# A helical minibinder on an ArsR-family regulator

The starting design was a 63-residue minibinder of three helices, modelled against an ArsR-family transcriptional regulator from Shewanella.

Target sequence: MKQRIIVKANIFKALGHPTRLWMVEQLAQGEKCVCEFVEGVDVDFSTISKHLSVLRHAGIVDMEKRGKQIFYRLTMPCLMTSLHCIDGLLDLQIQKQIALIE

Starting design: SSEASRELLRLYKSAPEELAGDLWLIVDRYIDKADNEEDERRLMAEALAEMERTLREFREANQ

Folding the sequences together gives this model.
């Protein structure tokens, strides 16, 4: 039981970065080739590789070479349910701020 | 962030499409070895050297 909590904590730790969350949200739309990540983020190449490596070692993404390109995919698409709960919290907080402005 | 990282990106973007996957795997292998920032800098320089060698060999083979 305690070991399962440590594993869960490590998954959330791997998700605890804006770029990695963005990558997961992109992969929720389907498999992406590495070229799409290179074009889609405003960070350097080693940083992109390091973020994907963190996600892969946590078991959140897999990679596969197909033809000339490397493709990444989510191992567990149900992860998006948890992320959508967070979006719901953000929406409530935004609504409170709008109500305070009148 | 580093000069080596920026050069890797430049080489990757300009490389023949046939090599895109292989070049990515070079960077992926070196990044997986890094334990800290100093180690990462050294490994990025090694990745750059391997990428340059791979590109040179490809161009020579396709002359």

All structures and binding outcomes described here came from computed complexes, and none was measured.

The binder's second helix ran across the target. At one end, binder Gly21 and Asp22 met target Lys68 and Lys65, respectively. In the middle, binder Trp24 and Leu25 lay on a largely nonpolar surface, and farther along, binder Asp28 and Asp32 formed salt bridges with target Arg56. The first helix rested against target Asp44, Phe45 and Ser46, while the third reached Ser46 and Lys50. Each design was built from, and compared with, the best one so far, called the reference.

## The Lys68 loop and the nonpolar centre

Taken together, Glu18Asp and Gly21Ala gave a design predicted to bind about as tightly as the reference. Asp18 lay against target Lys68, as Glu18 had. Ala21 kept the glycine's backbone hydrogen bond to Lys68 and added packing against target Lys65, Lys68, Gln69 and Ile70, while binder Ser5 gained a hydrogen bond to the backbone of target Phe45. The added contacts brought no evident advantage, and the starting design remained the reference.

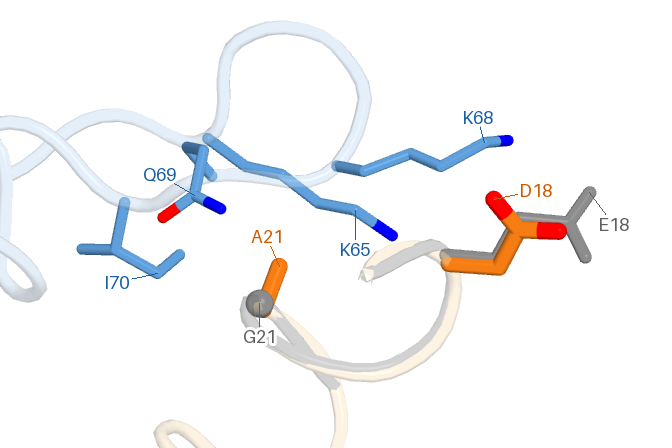
Gly21Ala and Glu18Asp, with old side chains in gray, new ones in orange, and target Lys65, Lys68, Gln69 and Ile70 in blue. Only one of the repeated predictions is pictured each time, with dashes for its possible hydrogen bonds; a bond that most other predictions lack is treated as absent in the text.

With Gly21Glu in place, the modelled binder appeared to underperform the reference. Gly21 had brought its backbone close enough to bond with that of target Lys68, whereas the new design could not be placed reliably. A long, charged side chain probably did not fit so near the target, despite the neighbouring lysines.

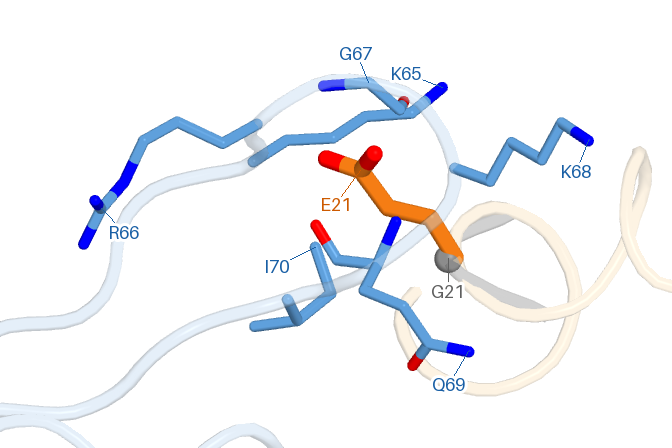
Gly21Glu laid onto the reference pose, beside target Lys65 through Ile70.

For Tyr12Ala, the prediction was impaired binding. Tyr12 had joined binder Leu8, Leu9, Trp24 and Val27 around the ring of target Phe45. The alanine design yielded no dependable complex, but a methyl group would plausibly leave part of that ring uncovered.

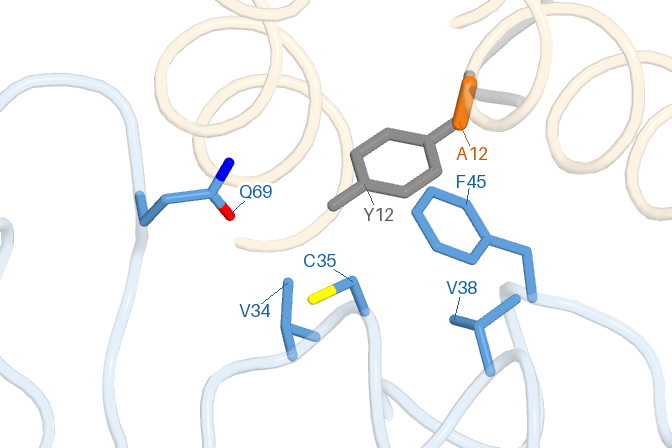
Tyr12Ala near target Val34, Val38 and Phe45.

Following Leu25Lys, the target was expected to be bound less well than by the reference. Leu25 had rested on Met63 and Ile70 in the target's strands, and the position of the lysine design was uncertain. Putting a charge on these nonpolar side chains, close to target Lys65, was a likely cost.

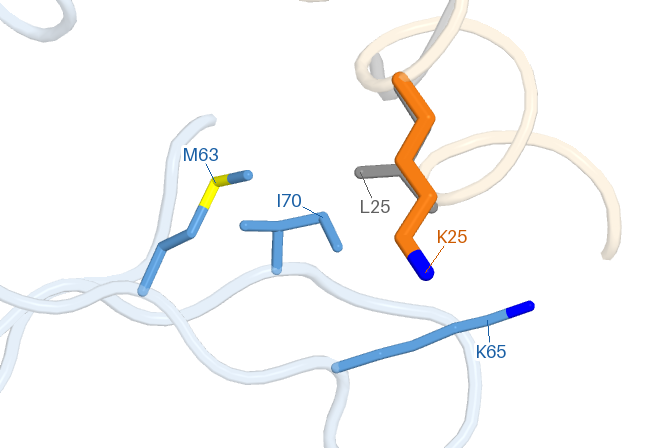
Leu25Lys opposite target Met63, Lys65 and Ile70.

The Gly21Trp design, built from the same reference, was computed to be the weaker binder. No credible arrangement emerged to replace the close approach of Gly21 to target Lys68. Since an uncharged ring fared poorly, as glutamate had, lack of room seemed a better explanation than charge alone.

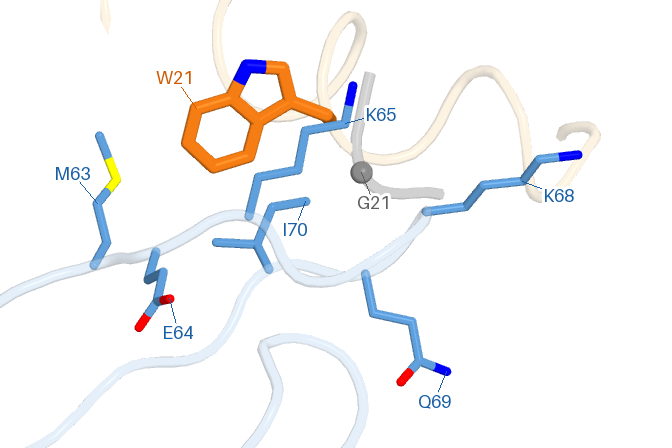
Gly21Trp among target Met63, Lys65, Lys68, Gln69 and Ile70.

As a pair, Gly21Gln and Val27Ser gave a design predicted to bind less tightly than the reference. Its placement was unresolved. Glutamine may have crowded the backbone contact with target Lys68, and serine may have withdrawn the nonpolar cover that Val27 gave target Phe45, but the two effects could not be separated.

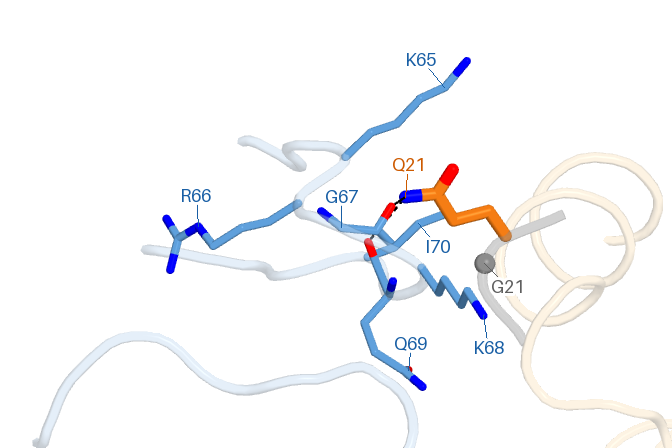
Gly21Gln alongside target Lys65 through Ile70.

## Around Phe45 and the adjoining strands

With Ser5Ala in place, the binder fell short of the reference in the prediction. Ser5, in the first helix, had touched target Asp44 and formed hydrogen bonds with both the backbone and side chain of target Ser46. The new complex was poorly defined. Alanine differs from serine only in lacking the hydroxyl, which suggested that these bonds helped to seat the helix.

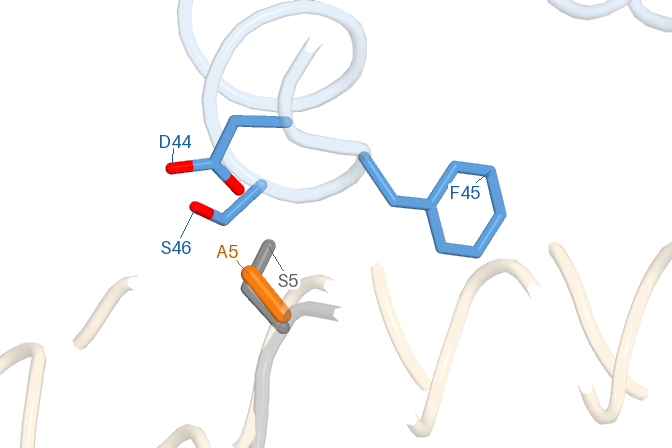
Ser5Ala next to target Asp44, Phe45 and Ser46.

Modelling of Gly21Asp with Leu25Trp indicated impaired binding. No trustworthy contacts could be read from the complex. Aspartate put a charge where glycine had approached target Lys68, and tryptophan may have been too bulky for the leucine's place on target Met63 and Ile70. Either could have accounted for the loss.

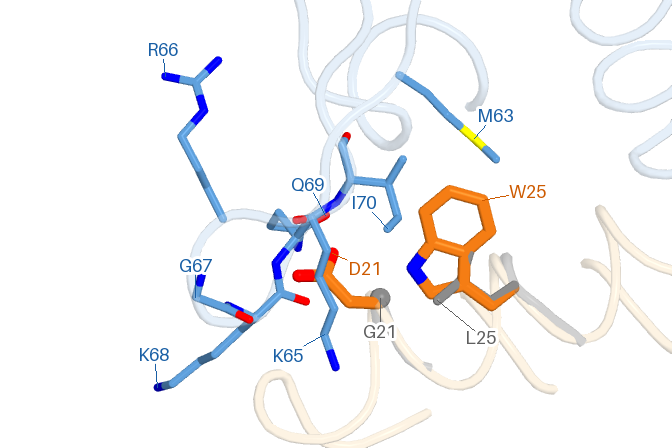
Gly21Asp and Leu25Trp superimposed on the reference pose, with target Met63 and Lys65 through Ile70.

After Ser5Asn and Trp24Leu, predicted binding was worse than that of the reference. The design found no settled position. Asparagine, although polar, might not have reproduced the geometry of the serine's bonds to target Ser46, and leucine removed a broad ring from the centre of the interface. Their individual shares were unknown.

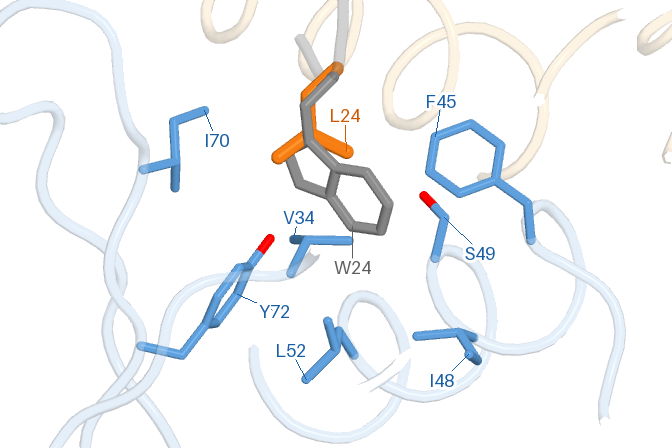
Trp24Leu amid target Val34, Phe45, Leu52, Ile70 and Tyr72.

The Arg10Glu design was computed to be neither clearly stronger nor weaker than the reference. Neither side chain at this first-helix position made a lasting contact with the target, which probably explained why reversing the charge mattered little. Binder Ser5 again gained a bond to the backbone of target Phe45, but the replacement was not retained.

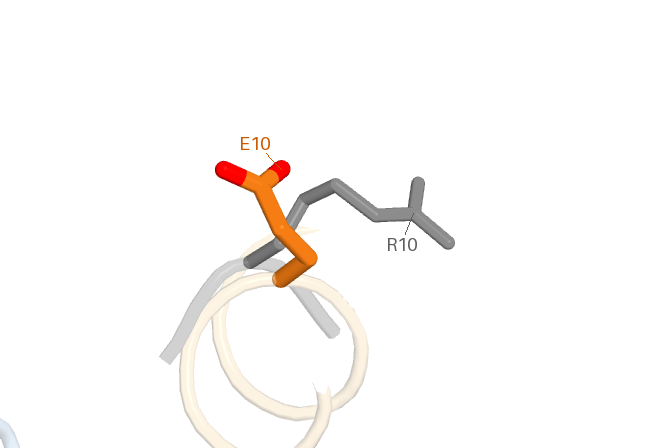
Arg10Glu on the binder, with no target residue near enough to be drawn.

Combined, Tyr12Leu and Leu25Val were predicted to loosen binding relative to the reference. Both put smaller nonpolar groups at contact sites, facing target Phe45 in the first case and Met63 and Ile70 in the second. The complex was too uncertain to inspect, but size and shape seemed to matter at one or both positions.

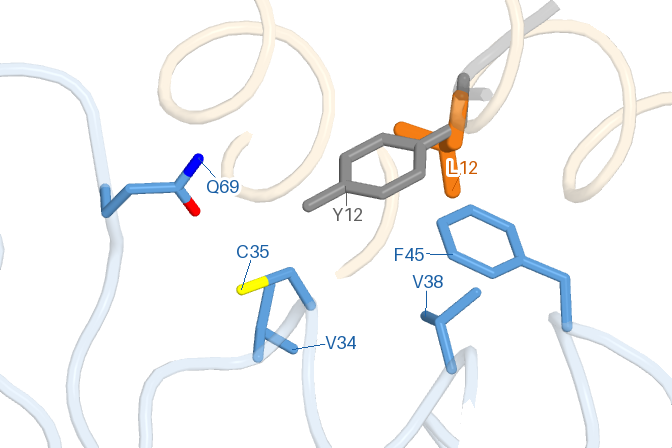
Tyr12Leu overlaid on the reference pose, near target Val34, Val38 and Phe45.

With only Trp24Leu in place, the modelled binder also underperformed the reference. Trp24 had lain against target Val34, Phe45, Ile48, Ser49, Leu52, Ile70 and Tyr72, and had hydrogen-bonded to Tyr72. The leucine design had no reliable placement. Its side chain could neither span such a surface nor supply the bond, a likely reason why this replacement was harmful by itself.

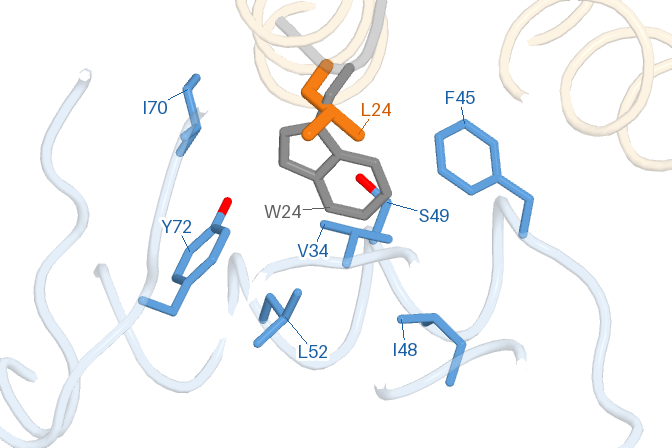
Trp24Leu with target Val34, Phe45, Ile48, Ser49, Leu52, Ile70 and Tyr72.

## Lys50 and the margins of the interface

For Glu40Met, the prediction was greatly improved binding. Glu40, in the third helix, had formed a salt bridge with target Lys50, whereas methionine packed against that lysine. The backbones of binder Asp32 and Ala34 gained hydrogen bonds to Lys50, and binder Ser5 gained one to the backbone of target Phe45. Binder Ser1 lost its bond to target Asp44, and Trp24 its contact with target Ile48.

Lysine has a hydrocarbon stem as well as a charged tip, and exposed salt bridges often contribute little. Methionine may have covered the stem while freeing the tip to meet the binder's backbone. This design became the reference.

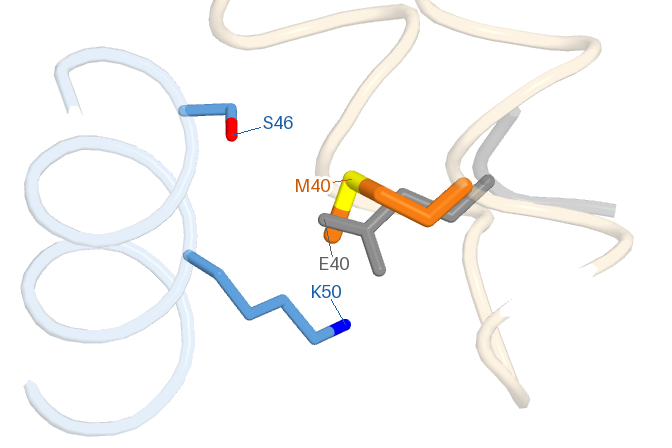
Glu40Met beside target Ser46 and Lys50.

Following Leu9His and Gly21Ala, the target was expected to be bound better than by the new reference. His9 kept the leucine's contact with target Phe45 and also reached Val38. Ala21 preserved the backbone bond to target Lys68 and fitted against Lys65, Lys68, Gln69 and Ile70. Alanine had made little difference when paired with Glu18Asp, but neither replacement was tested singly, so neither could take the credit. Both were carried forward with Met40.

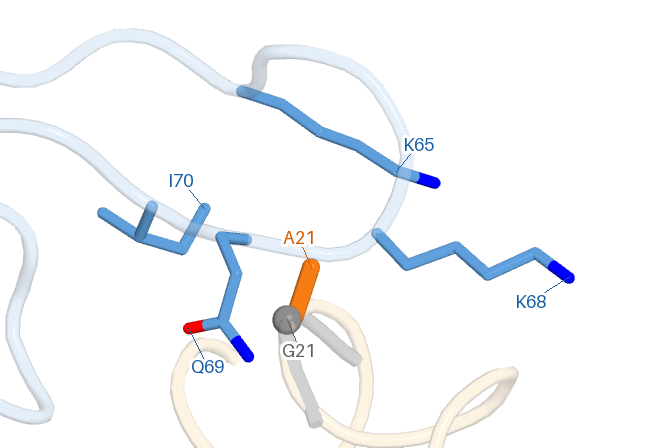
Gly21Ala against target Lys65, Lys68, Gln69 and Ile70.

The Asp32Ser design was built from that reference and was computed to be the stronger binder. Asp32, at the end of the second helix, had hydrogen-bonded to target Ser53 and His57 and leaned on His57. Ser32 showed only a backbone bond to target Lys50, of a kind seen earlier with aspartate. The contacts did not explain the gain, although a small neutral group may have been cheaper to withdraw from water. This design became the reference in turn.

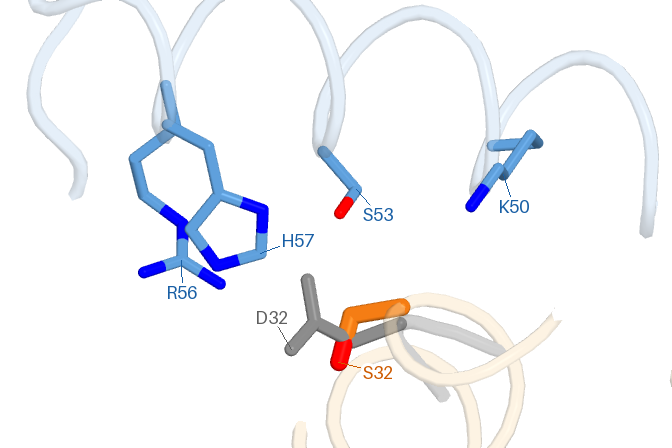
Asp32Ser near target Lys50, Ser53, Arg56 and His57.

## The face of the binder's second helix

Taken alone, Ile31Asp gave a design predicted to bind far less tightly than the reference. Ile31 had packed against target Ser49 and Lys50, and no convincing complex formed with aspartate. Although a nearby lysine might seem to invite an acid, this site apparently favored nonpolar cover, much as position 40 had.

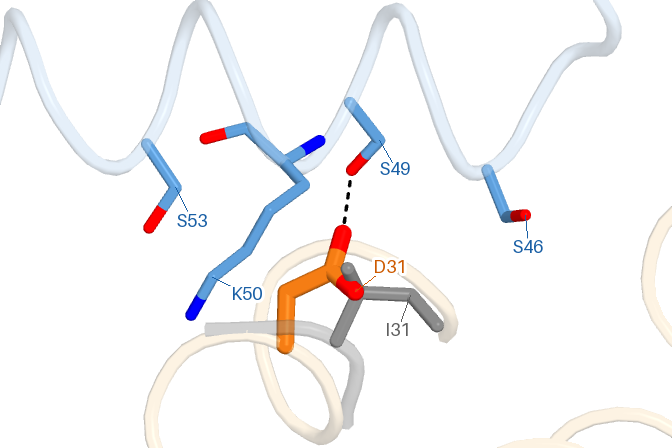
Ile31Asp facing target Ser46, Ser49, Lys50 and Ser53.

With Tyr12Thr and Asp28Asn in place, the modelled binder fell far below the reference. Its orientation was undetermined. Threonine removed the ring that had met target Phe45, and asparagine removed the charge that had paired with target Arg56. The earlier loss with Tyr12Ala made the first a plausible contributor, but the value of the salt bridge was never isolated.

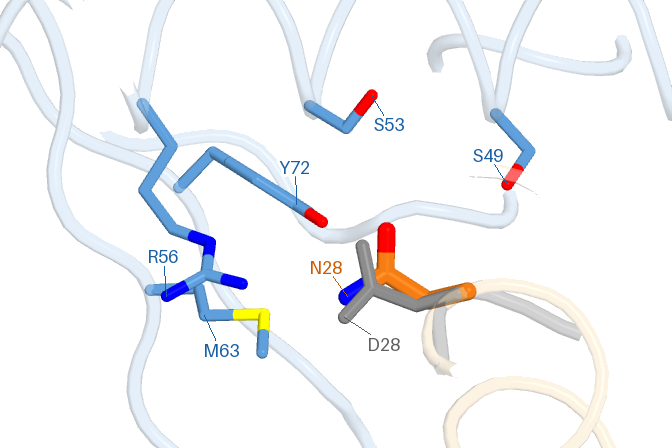
Asp28Asn among target Ser49, Ser53, Arg56, Met63 and Tyr72.

Modelling of Ala20Glu with Trp24Leu indicated severely impaired binding. Ala20 had only grazed target Lys68, whereas Trp24 had covered the nonpolar centre and bonded to target Tyr72. The new contacts could not be established. Loss of the tryptophan, already harmful alone, probably contributed, and the effect of the glutamate remained unknown.

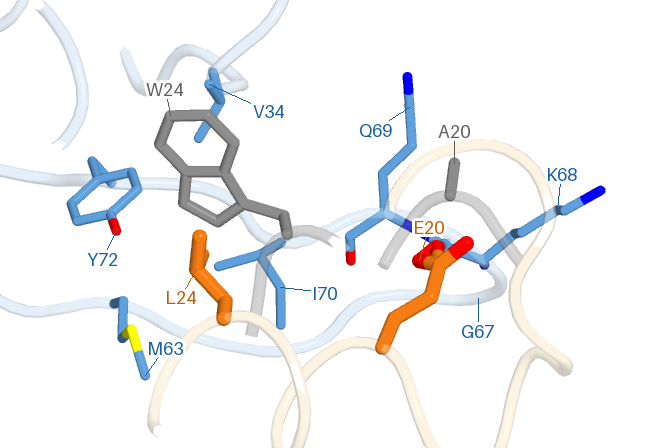
Trp24Leu and Ala20Glu with target Val34, Met63, Lys68, Ile70 and Tyr72.

## The interface as a whole

The best design overall carried Leu9His, Gly21Ala, Asp32Ser and Glu40Met. Its complex was modelled with confidence, and its predicted binding was far better than that of the starting design.

Final design: SSEASRELHRLYKSAPEELAADLWLIVDRYISKADNEEDMRRLMAEALAEMERTLREFREANQ

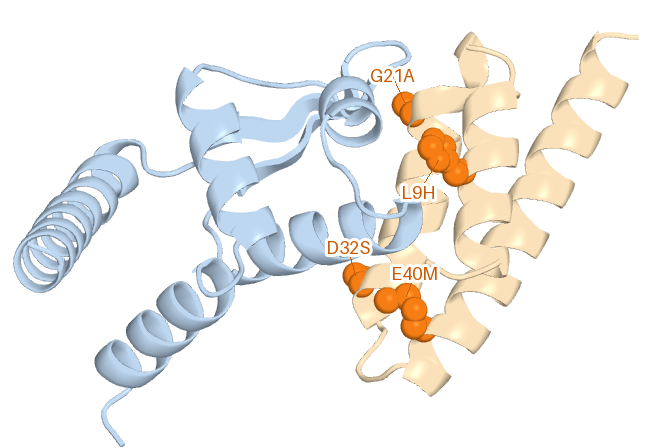
The final complex, with the target in pale blue, the binder in pale orange and the side chains that differ from the start as orange spheres.

The predictions favored a binder with a closely fitted nonpolar centre: tryptophan at position 24 for broad packing and a hydrogen bond to target Tyr72, leucine at 25 on target Met63 and Ile70, and tyrosine at 12 against target Phe45. Around target Lys50 they preferred nonpolar side chains, isoleucine at 31 and methionine at 40, with the binder's backbone supplying hydrogen bonds. At the margins they favored serine at 5, bonded to target Ser46, and serine over aspartate at 32. Histidine at 9 and alanine at 21 were supported as a pair, and Asp28 kept its salt bridge to target Arg56 in the best design.

The same predictions argued against anything larger than alanine at binder position 21, smaller side chains at 12 or 24, a positive charge at 25, loss of the hydroxyl at 5, and acids at 31 or 40, however close the target's lysine lay.